# A minibinder on the helices and strands of a protein-glutamate methylesterase

The surface covered by this binder belongs to a protein-glutamate methylesterase from Bacteriovorax, whose sequence here may represent a single domain. Helices supply aromatic side chains and glutamates, while neighboring strands and loops add a mixed patch of nonpolar and charged groups. All structures and binding outcomes described here come from a computer model, and none has been measured.

Target sequence: MKHHKPHIKAIFVGASAGGVTALNALFKSLPENFTIPMIVVLHLGEHQFIPNAFYAPPGITLKEADEKEPIMPRHIYFAPADYHLLVEHDFTFSLSTEEKVQYARPSLDITMETAAEAYKSSLLGIVLTGANEDGAHGLWTIKQFKGLAITQDPRDAEYPTMPQAAFNKAKADYVMSIKEMSTFLAGLEGTL

Starting binder sequence: MTLEEFLREYPQYEDEFYEWSFSPQPELEGLSRYQVLRQQHPGKTYFEIRRIAIADFLAEVEAR

Here is the predicted structure of the unmutated complex.
Amino acid sequence: MKHHKPHIKAIFVGASAGGVTALNALFKSLPENFTIPMIVVLHLGEHQFIPNAFYAPPGITLKEADEKEPIMPRHIYFAPADYHLLVEHDFTFSLSTEEKVQYARPSLDITMETAAEAYKSSLLGIVLTGANEDGAHGLWTIKQFKGLAITQDPRDAEYPTMPQAAFNKAKADYVMSIKEMSTFLAGLEGTL
Amino acid sequence: MTLEEFLREYPQYEDEFYEWSFSPQPELEGLSRYQVLRQQHPGKTYFEIRRIAIADFLAEVEAR
């Protein structure tokens, strides 16, 4: 496995079943001065963002993404329920009610594809626990645009189907537990 | 045809269509077909671009 320190400007994180627990573990482990924006698609059927379900790291704003909102440092953005979350070339969000694609709105794949085109090699894509294959095409696409790809270690995932499918399709650059991811993310900024 | 309709009606082409859309192409100077369509249609949304891509892909398949 090749070790390097890419210049990452945005992080995508996708999950479904088991995702609340996994995301909270990740958020609780982020360093206090973490600045890289995170874009989260969590698909739990009809629930995407549940107030008070998520730990908000100090100094980081946790919110649903808004239409035409710029993607800002020290933010964790969640895709709202029943919308596709798109990343535009000018690094703003757009929301679409068009098309229920493959598994629902939001879709991991669609957000990842648009984020990959916008951020190219500056995008890190992470696929966590989940019970379906959404995110596999998106993670493959991130790699086609020269982004970095991580899947959750199936032994660490409550529901290994999603990270396993994404690994099989994209051949992720790393396979990591949540604990390993938090160490990796802390190293991206060189904040020591 | 929408991306949703395409995936429902042509599930056998799903993987091929994604690869056709996003793989870098030597004849396009390393750009993907998706990137070229975005450049040609700067005012169109993601879903509008994908509808164009679907029409192009299906025309190519029919010509086989």
């Amino acid at each position: 496995m090749k070790h390097h320190k890419p210049h990452i400007k945005a992080i995508f994180v996708g999950a479904s079943a088991g995702g609340v627990t996994a995301l909270n573990a990740l958020f609780k482990s982020l360093p206090e001065n973490f600045t890289i924006p995170m874009i989260v698609v969590l698909h739990l059927g009809e629930h995407q963002f549940i107030p008070n379900a998520f730990y908000a790291p100090p100094g980081i704003t946790l919110k649903e993404a808004d239409e035409k909102e710029p993607i800002m440092p020290r933010h964790i953005y969640f895709a709202p329920a029943d919308y596709h979350l798109l990343v535009e070339h000018d690094f703003t969000f757009s929301l679409s009610t068009e098309e229920k694609v493959q598994y629902a709105r939001p879709s991991l794949d669609i957000t990842m594809e648009t984020a990959a085109e916008a951020y190219k090699s500056s995008l890190l894509g992470i696929v966590l626990t989940g019970a379906n294959e959404d995110g596999a095409h998106g993670l493959w696409t991130i790699k086609q645009f020269k982004g970095l790809a991580i899947t959750q270690d199936p032994r660490d995932a409550e529901y290994p189907t999603m990270p396993q499918a994404a690994f099989n399709k994209a051949k992720a650059d790393y396979v990591m537990s949540i604990k390993e991811m938090s160490t990796f993310l802390a190293g991206l900024e060189g904040t020591l | 045809m929408t991306l949703e309709e395409f995936l429902r009606e042509y599930p056998q082409y799903e993987d091929e269509f994604y690869e056709w859309s996003f793989s870098p192409q030597p004849e396009l100077e390393g750009l993907s077909r998706y990137q070229v369509l975005r450049q040609q249609h700067p005012g169109k949304t993601y879903f509008e671009i994908r509808r164009i891509a679907i029409a192009d892909f299906l025309a190519e398949v029919e010509a086989r």

The binder has 64 residues in four helices, and every residue numbered above 64 belongs to the target. At the outset, binder helix 2 lies against His137, Trp140 and Phe145, helix 3 meets His89 and Glu117, and helix 4 reaches Ile110, Glu98 and Glu99. Each mutant is made from the working design, the best so far, and compared with it.

## D15L

Asp15, in binder helix 2, only grazes the target's His137 and Lys169. With leucine in its place, predicted affinity decreases sharply, and the starting design is kept.

Leu15 grazes the same residues, so the contacts do not explain the loss. A carboxylate may simply suit the vicinity of a lysine better than a hydrocarbon does.

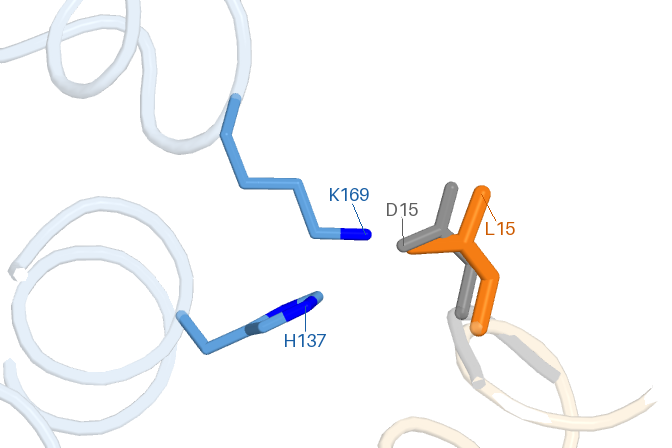
The D15L change, with the old side chain in gray, the new one in orange, and the target's His137 and Lys169 in blue. In every panel, a dashed line is a polar contact in that particular model; only those that persist from model to model count as bonds in the text.

## F22W

Phe22, also in helix 2, rests against Glu113, Trp140, Thr141 and Phe145. The tryptophan mutant is favored by the calculation and becomes the working design.

Trp22 keeps the same partners, and elsewhere the binder's Arg50 gains a salt bridge to Glu99. The larger ring probably covers this partly aromatic patch more fully.

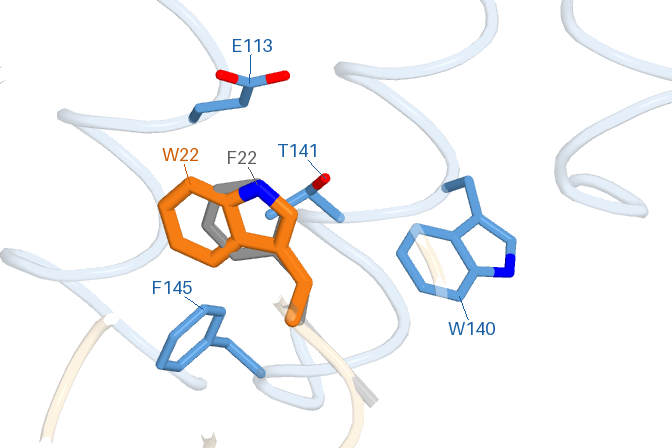
F22W beside the target's Glu113, Trp140, Thr141 and Phe145.

## S21G

Ser21 sits in helix 2 without any lasting contact to the target. Glycine here is far inferior by the score, and serine stays.

Gly21 makes no contact either, but its neighbors rearrange: Tyr18 gains Trp140, Glu19 loses it, and Trp22 loses Thr141. Glycine tends to destabilize helices and may loosen the one that presents these side chains.

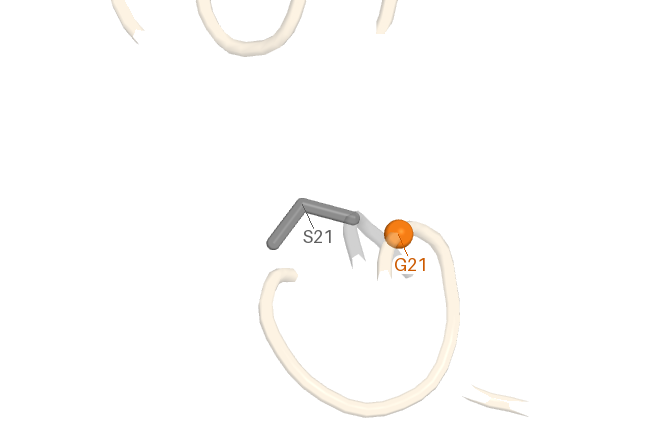
S21G, with no target residue near enough to be drawn.

## Y18L/S23A/S32N

Tyr18 of helix 2 lies against His137. In the loop that follows, Ser23 brushes Trp140 and Gln144, while Ser32 has no steady partner. Predicted affinity increases when all three are replaced, and the changes are carried forward together.

Leu18 contacts both His137 and Trp140, Ala23 remains peripheral, and Asn32 just reaches Phe145. Glu117 gains contact with Trp22 and loses it with Tyr34. A better fit at position 18 is plausible, but no single change can be credited.

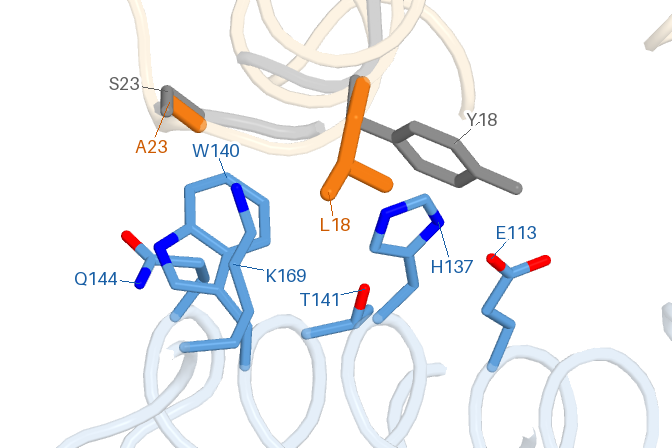
Y18L and S23A among target residues including His137, Trp140 and Gln144.

## D15E/L18F/F47Y

In the working design, Asp15 forms a salt bridge with Lys169, and Leu18 touches His137 and Trp140. Phe47, in helix 4, nestles among His84, Leu86, Ser96, Glu98, Glu99 and Ile110. The triple mutant is disfavored by the calculation and set aside.

Glu15 keeps the salt bridge and adds a hydrogen bond to His137, and Phe18 retains the leucine's partners. Tyr47, however, loses His84, Glu99 and Ile110, and the binder's Tyr46 also lets go of Ile110. The added hydroxyl may unseat the ring, though the other changes could share the blame.

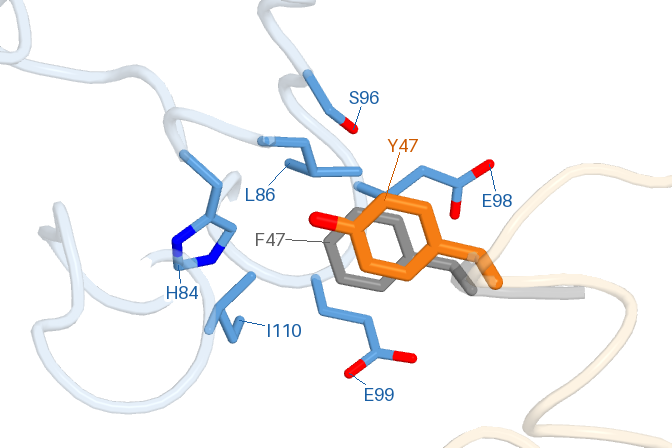
F47Y with the target's His84, Leu86, Ser96, Glu98, Glu99 and Ile110.

## E4R/Y46F/F47L

Glu4, in helix 1, lightly touches Gln102. Tyr46 lies on Leu86, Ile110 and Thr114 and hydrogen bonds to Glu113, while Phe47 occupies the adjoining site. Changing all three gives a mutant that is far inferior by the score, so the working design stands.

The model cannot place this binder reliably, which leaves its contacts unknown. Removing the tyrosine hydroxyl and shrinking the neighboring side chain could both weaken the hold of helix 4, and the charge reversal may also matter.

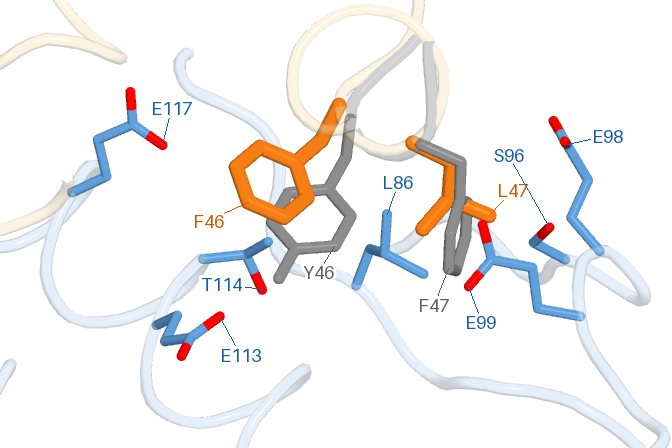
F47L and Y46F laid onto the earlier design's pose, near target residues including Leu86, Ser96, Glu98 and Glu113.

## L18H

Leu18 offers a purely nonpolar surface to His137 and Trp140. Histidine raises the predicted affinity, and this mutant becomes the working design.

His18 preserves that packing and adds hydrogen bonds to Glu113 and Thr141. An imidazole can lie against rings while bonding through its nitrogens, which probably suits this boundary between aromatic and polar groups. Elsewhere, Asp15 bonds to His137, the Leu3 backbone bonds to Glu99, and Gln35 meets Glu117, although Trp22 gives up Glu117 and Trp140.

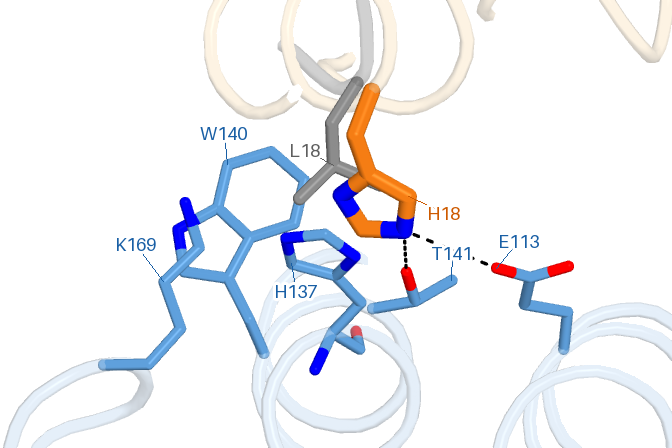
L18H with the target's Glu113, His137, Trp140, Thr141 and Lys169.

## H18T

His18 links Glu113 and Thr141 while resting on His137 and Trp140. The calculation strongly disfavors threonine, so histidine is retained.

Thr18 still touches both rings and bonds to His137, but the bonds to Glu113 and Thr141 disappear, as do the contacts that Leu3, Asp15 and Gln35 had just gained. Polarity alone seems insufficient: threonine is probably too short, and its branched side chain is less comfortable in a helix.

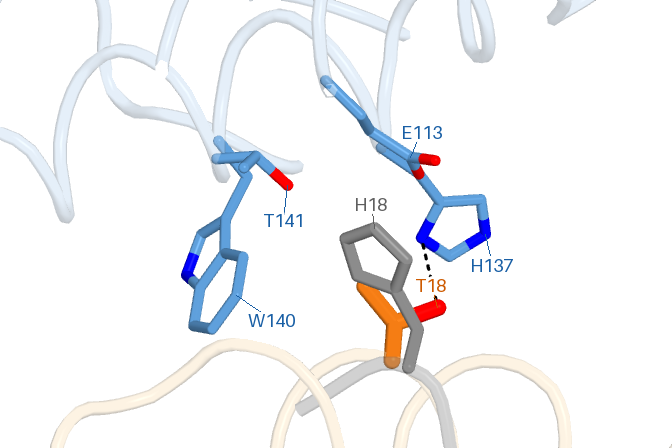
H18T with the target's Glu113, His137, Trp140 and Thr141.

## R38A

Arg38 extends from helix 3 to pack against and hydrogen bond with His89, and it forms a salt bridge with Glu117. On truncation to alanine, predicted affinity falls steeply. The change is dropped.

Ala38 makes no sustained contact, while Gln35 loses Phe145 and Tyr46 loses Ile110. A long side chain here appears to fill a gap and steady the surrounding interface.

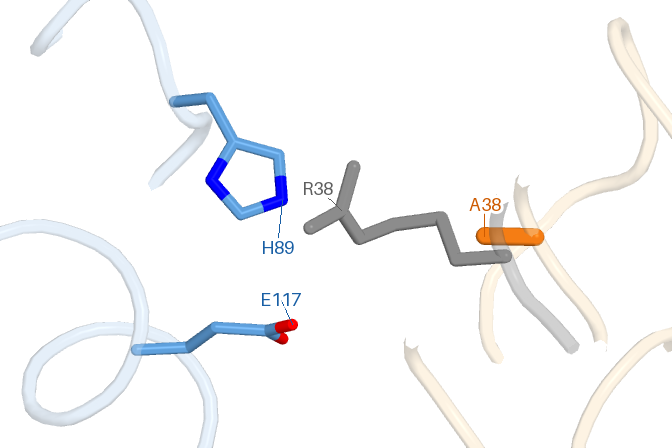
R38A beside the target's His89 and Glu117.

## T2S/E14T/W22R

Thr2, near the binder's amino terminus, contacts Glu99, and Glu14 of helix 2 leans on His137. Trp22 covers Glu113, Thr141 and Phe145. This combination is far inferior by the score and is not adopted.

Ser2 and Thr14 only skim their partners. Arg22 forms salt bridges with Glu113 and Glu117 but leaves Thr141 and Phe145, and both the His18 bond to Thr141 and the Asp15 bridge to Lys169 break. The new ion pairs may be a poor exchange for aromatic packing, although the three changes cannot be separated.

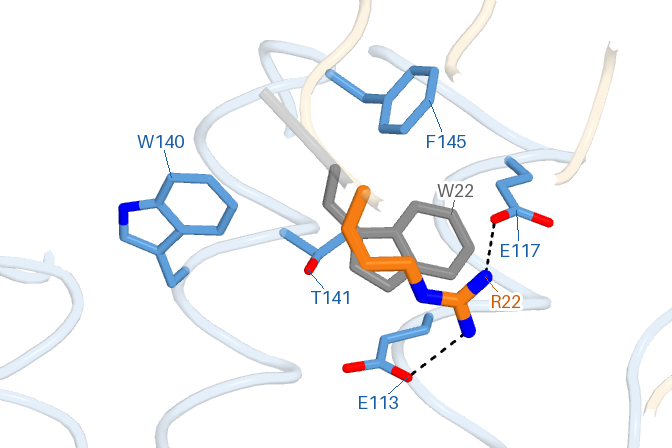
W22R with the target's Glu113, Glu117, Trp140, Thr141 and Phe145.

## E14L/W22N/Q35V

Glu14 contacts His137, Trp22 spans Glu113, Thr141 and Phe145, and Gln35 of helix 3 touches Glu117 and Phe145. Their joint replacement is heavily disfavored by the calculation, leaving the working design as it is.

No dependable binding geometry emerges. Losing the large ring at position 22 is a reasonable suspect, but so are the other two changes.

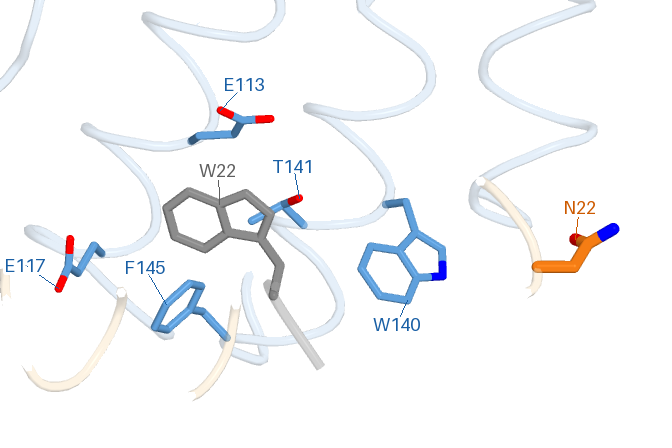
W22N laid onto the earlier design's pose, near the target's Glu113, Glu117, Trp140, Thr141 and Phe145.

## F47W

Phe47 sits among the strand residues His84, Leu86 and Ser96, and also touches Glu98, Glu99 and Ile110. Predicted affinity is essentially unchanged with tryptophan, and phenylalanine is kept.

Trp47 exchanges Leu86 for Val101 and hydrogen bonds to Ser96. Elsewhere, the Glu4 backbone gains a bond to Glu99, while Arg50 loses its salt bridge to that residue. The site seems to accept a larger ring, with gains and losses roughly canceling.

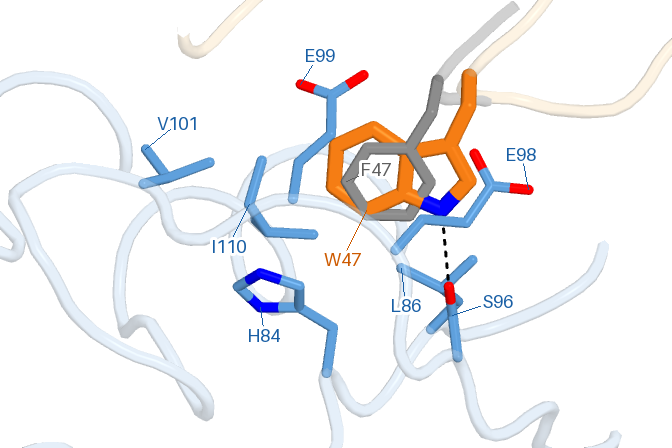
F47W among target residues including His84, Leu86, Ser96, Val101 and Ile110.

## E14F

Glu14 lies against His137 without a steady hydrogen bond. Phenylalanine here proves far inferior by the score, and glutamate remains.

The binder shifts on the target, Phe14 finds no stable partner, and the Leu3 bond to Glu99 and the Gln35 contact with Glu117 are lost. Glutamate may help set the binder's orientation in a way that its modest contact does not reveal.

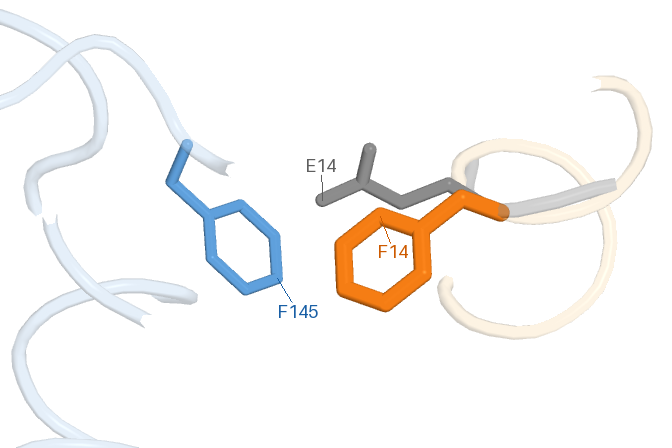
E14F, with the old binder laid onto the new pose and the target's Phe145 drawn.

## N32L

Asn32, in the loop before helix 3, is at the fringe of Phe145. Leucine brings a large decrease in predicted affinity and is discarded.

The model finds no trustworthy placement, and so slight an original contact does not explain why. Asparagine and serine often stabilize turns and helix starts, so leucine may disturb the binder's own shape.

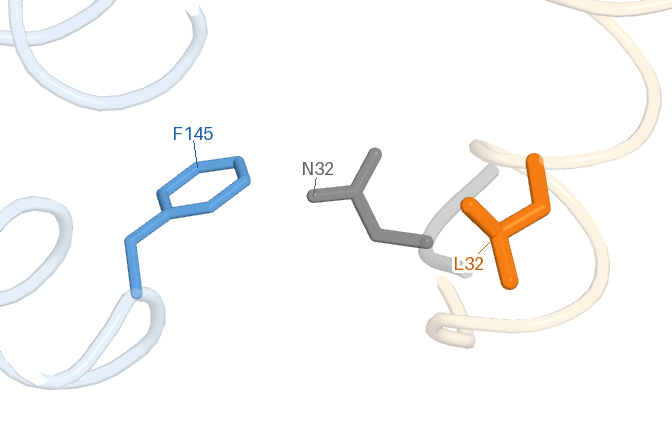
N32L laid onto the earlier design's pose, near the target's Phe145.

## E14R/P24L/Q35E

Glu14 rests on His137, the loop residue Pro24 on Gln144, and Gln35 on Glu117 and Phe145. The calculation disfavors this mutant by a wide margin, and none of its changes is kept.

Arg14 still touches His137, and Leu24 moves to Phe145. Glu35 gains a salt bridge to Lys120 but places its negative charge close to Glu117. That repulsion may contribute, along with the charge reversal at position 14 or the loss of the rigid proline.

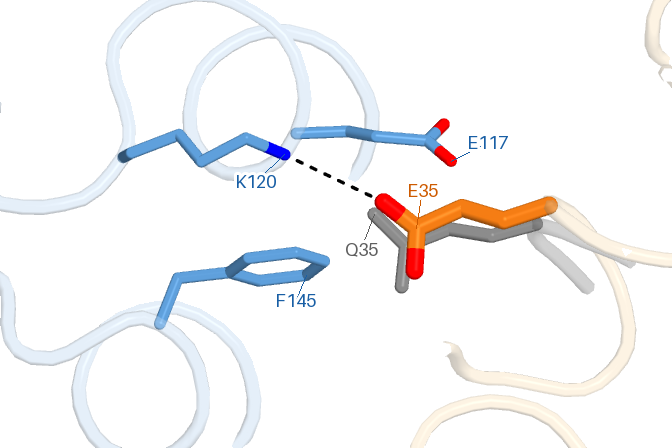
Q35E with the target's Glu117, Lys120 and Phe145.

## R38M

Arg38 engages His89 through packing and a hydrogen bond, and Glu117 through its charge. With methionine, the calculation shows no clear preference, so arginine stays.

Met38 packs against both residues without either polar interaction, and Gln35 loses Glu117. Set beside the alanine mutant, this suggests that length and packing matter more here than charge.

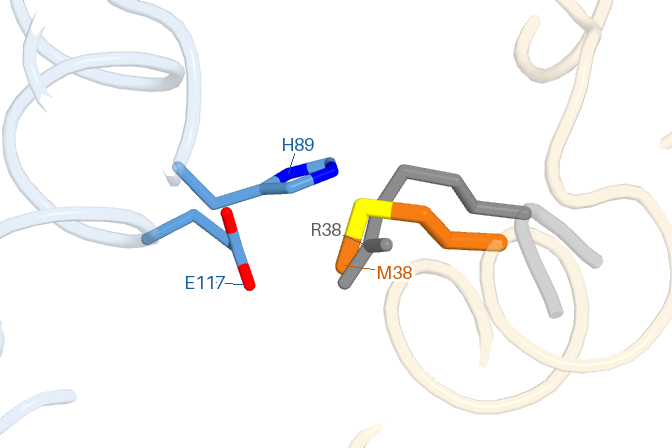
R38M beside the target's His89 and Glu117.

## The resulting design

The best design overall is the L18H mutant, which differs from the start by Y18H/F22W/S23A/S32N. It is far superior to the starting design by the score, and its interface is predicted with confidence.

Final binder sequence: MTLEEFLREYPQYEDEFHEWSWAPQPELEGLNRYQVLRQQHPGKTYFEIRRIAIADFLAEVEAR

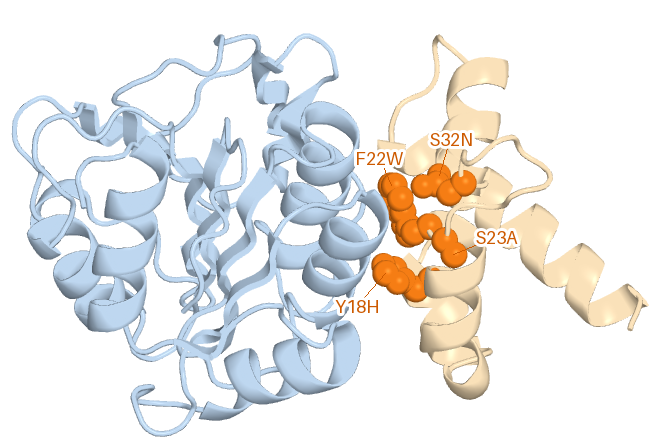
The whole final complex, with the target in pale blue, the binder in pale orange, and side chains that differ from the start as orange spheres.

## What this target asks of a binder

On binder helix 2, the predictions favor histidine at position 18, where it packs against His137 and Trp140 and bonds to Glu113 and Thr141. They also favor a large aromatic at 22, preferably tryptophan, reaching Phe145. The acidic residues at 14 and 15 are best left in place, near His137 and Lys169.

Helix 3 calls for a long side chain at 38, with arginine and methionine computed to serve about equally. On helix 4, phenylalanine or tryptophan suits position 47. Tyr46 links nonpolar packing to a bond with Glu113, and Arg50 and Arg51 complement Glu98 and Glu99, though none of these three is tested alone.

The predictions argue against glycine at 21, short side chains at 18 or 38, phenylalanine at 14, and leucine at 15 or 32. Non-aromatic residues at 22, tyrosine or leucine at 47, and an acid at 35 also look unfavorable, but that evidence comes only from combined changes.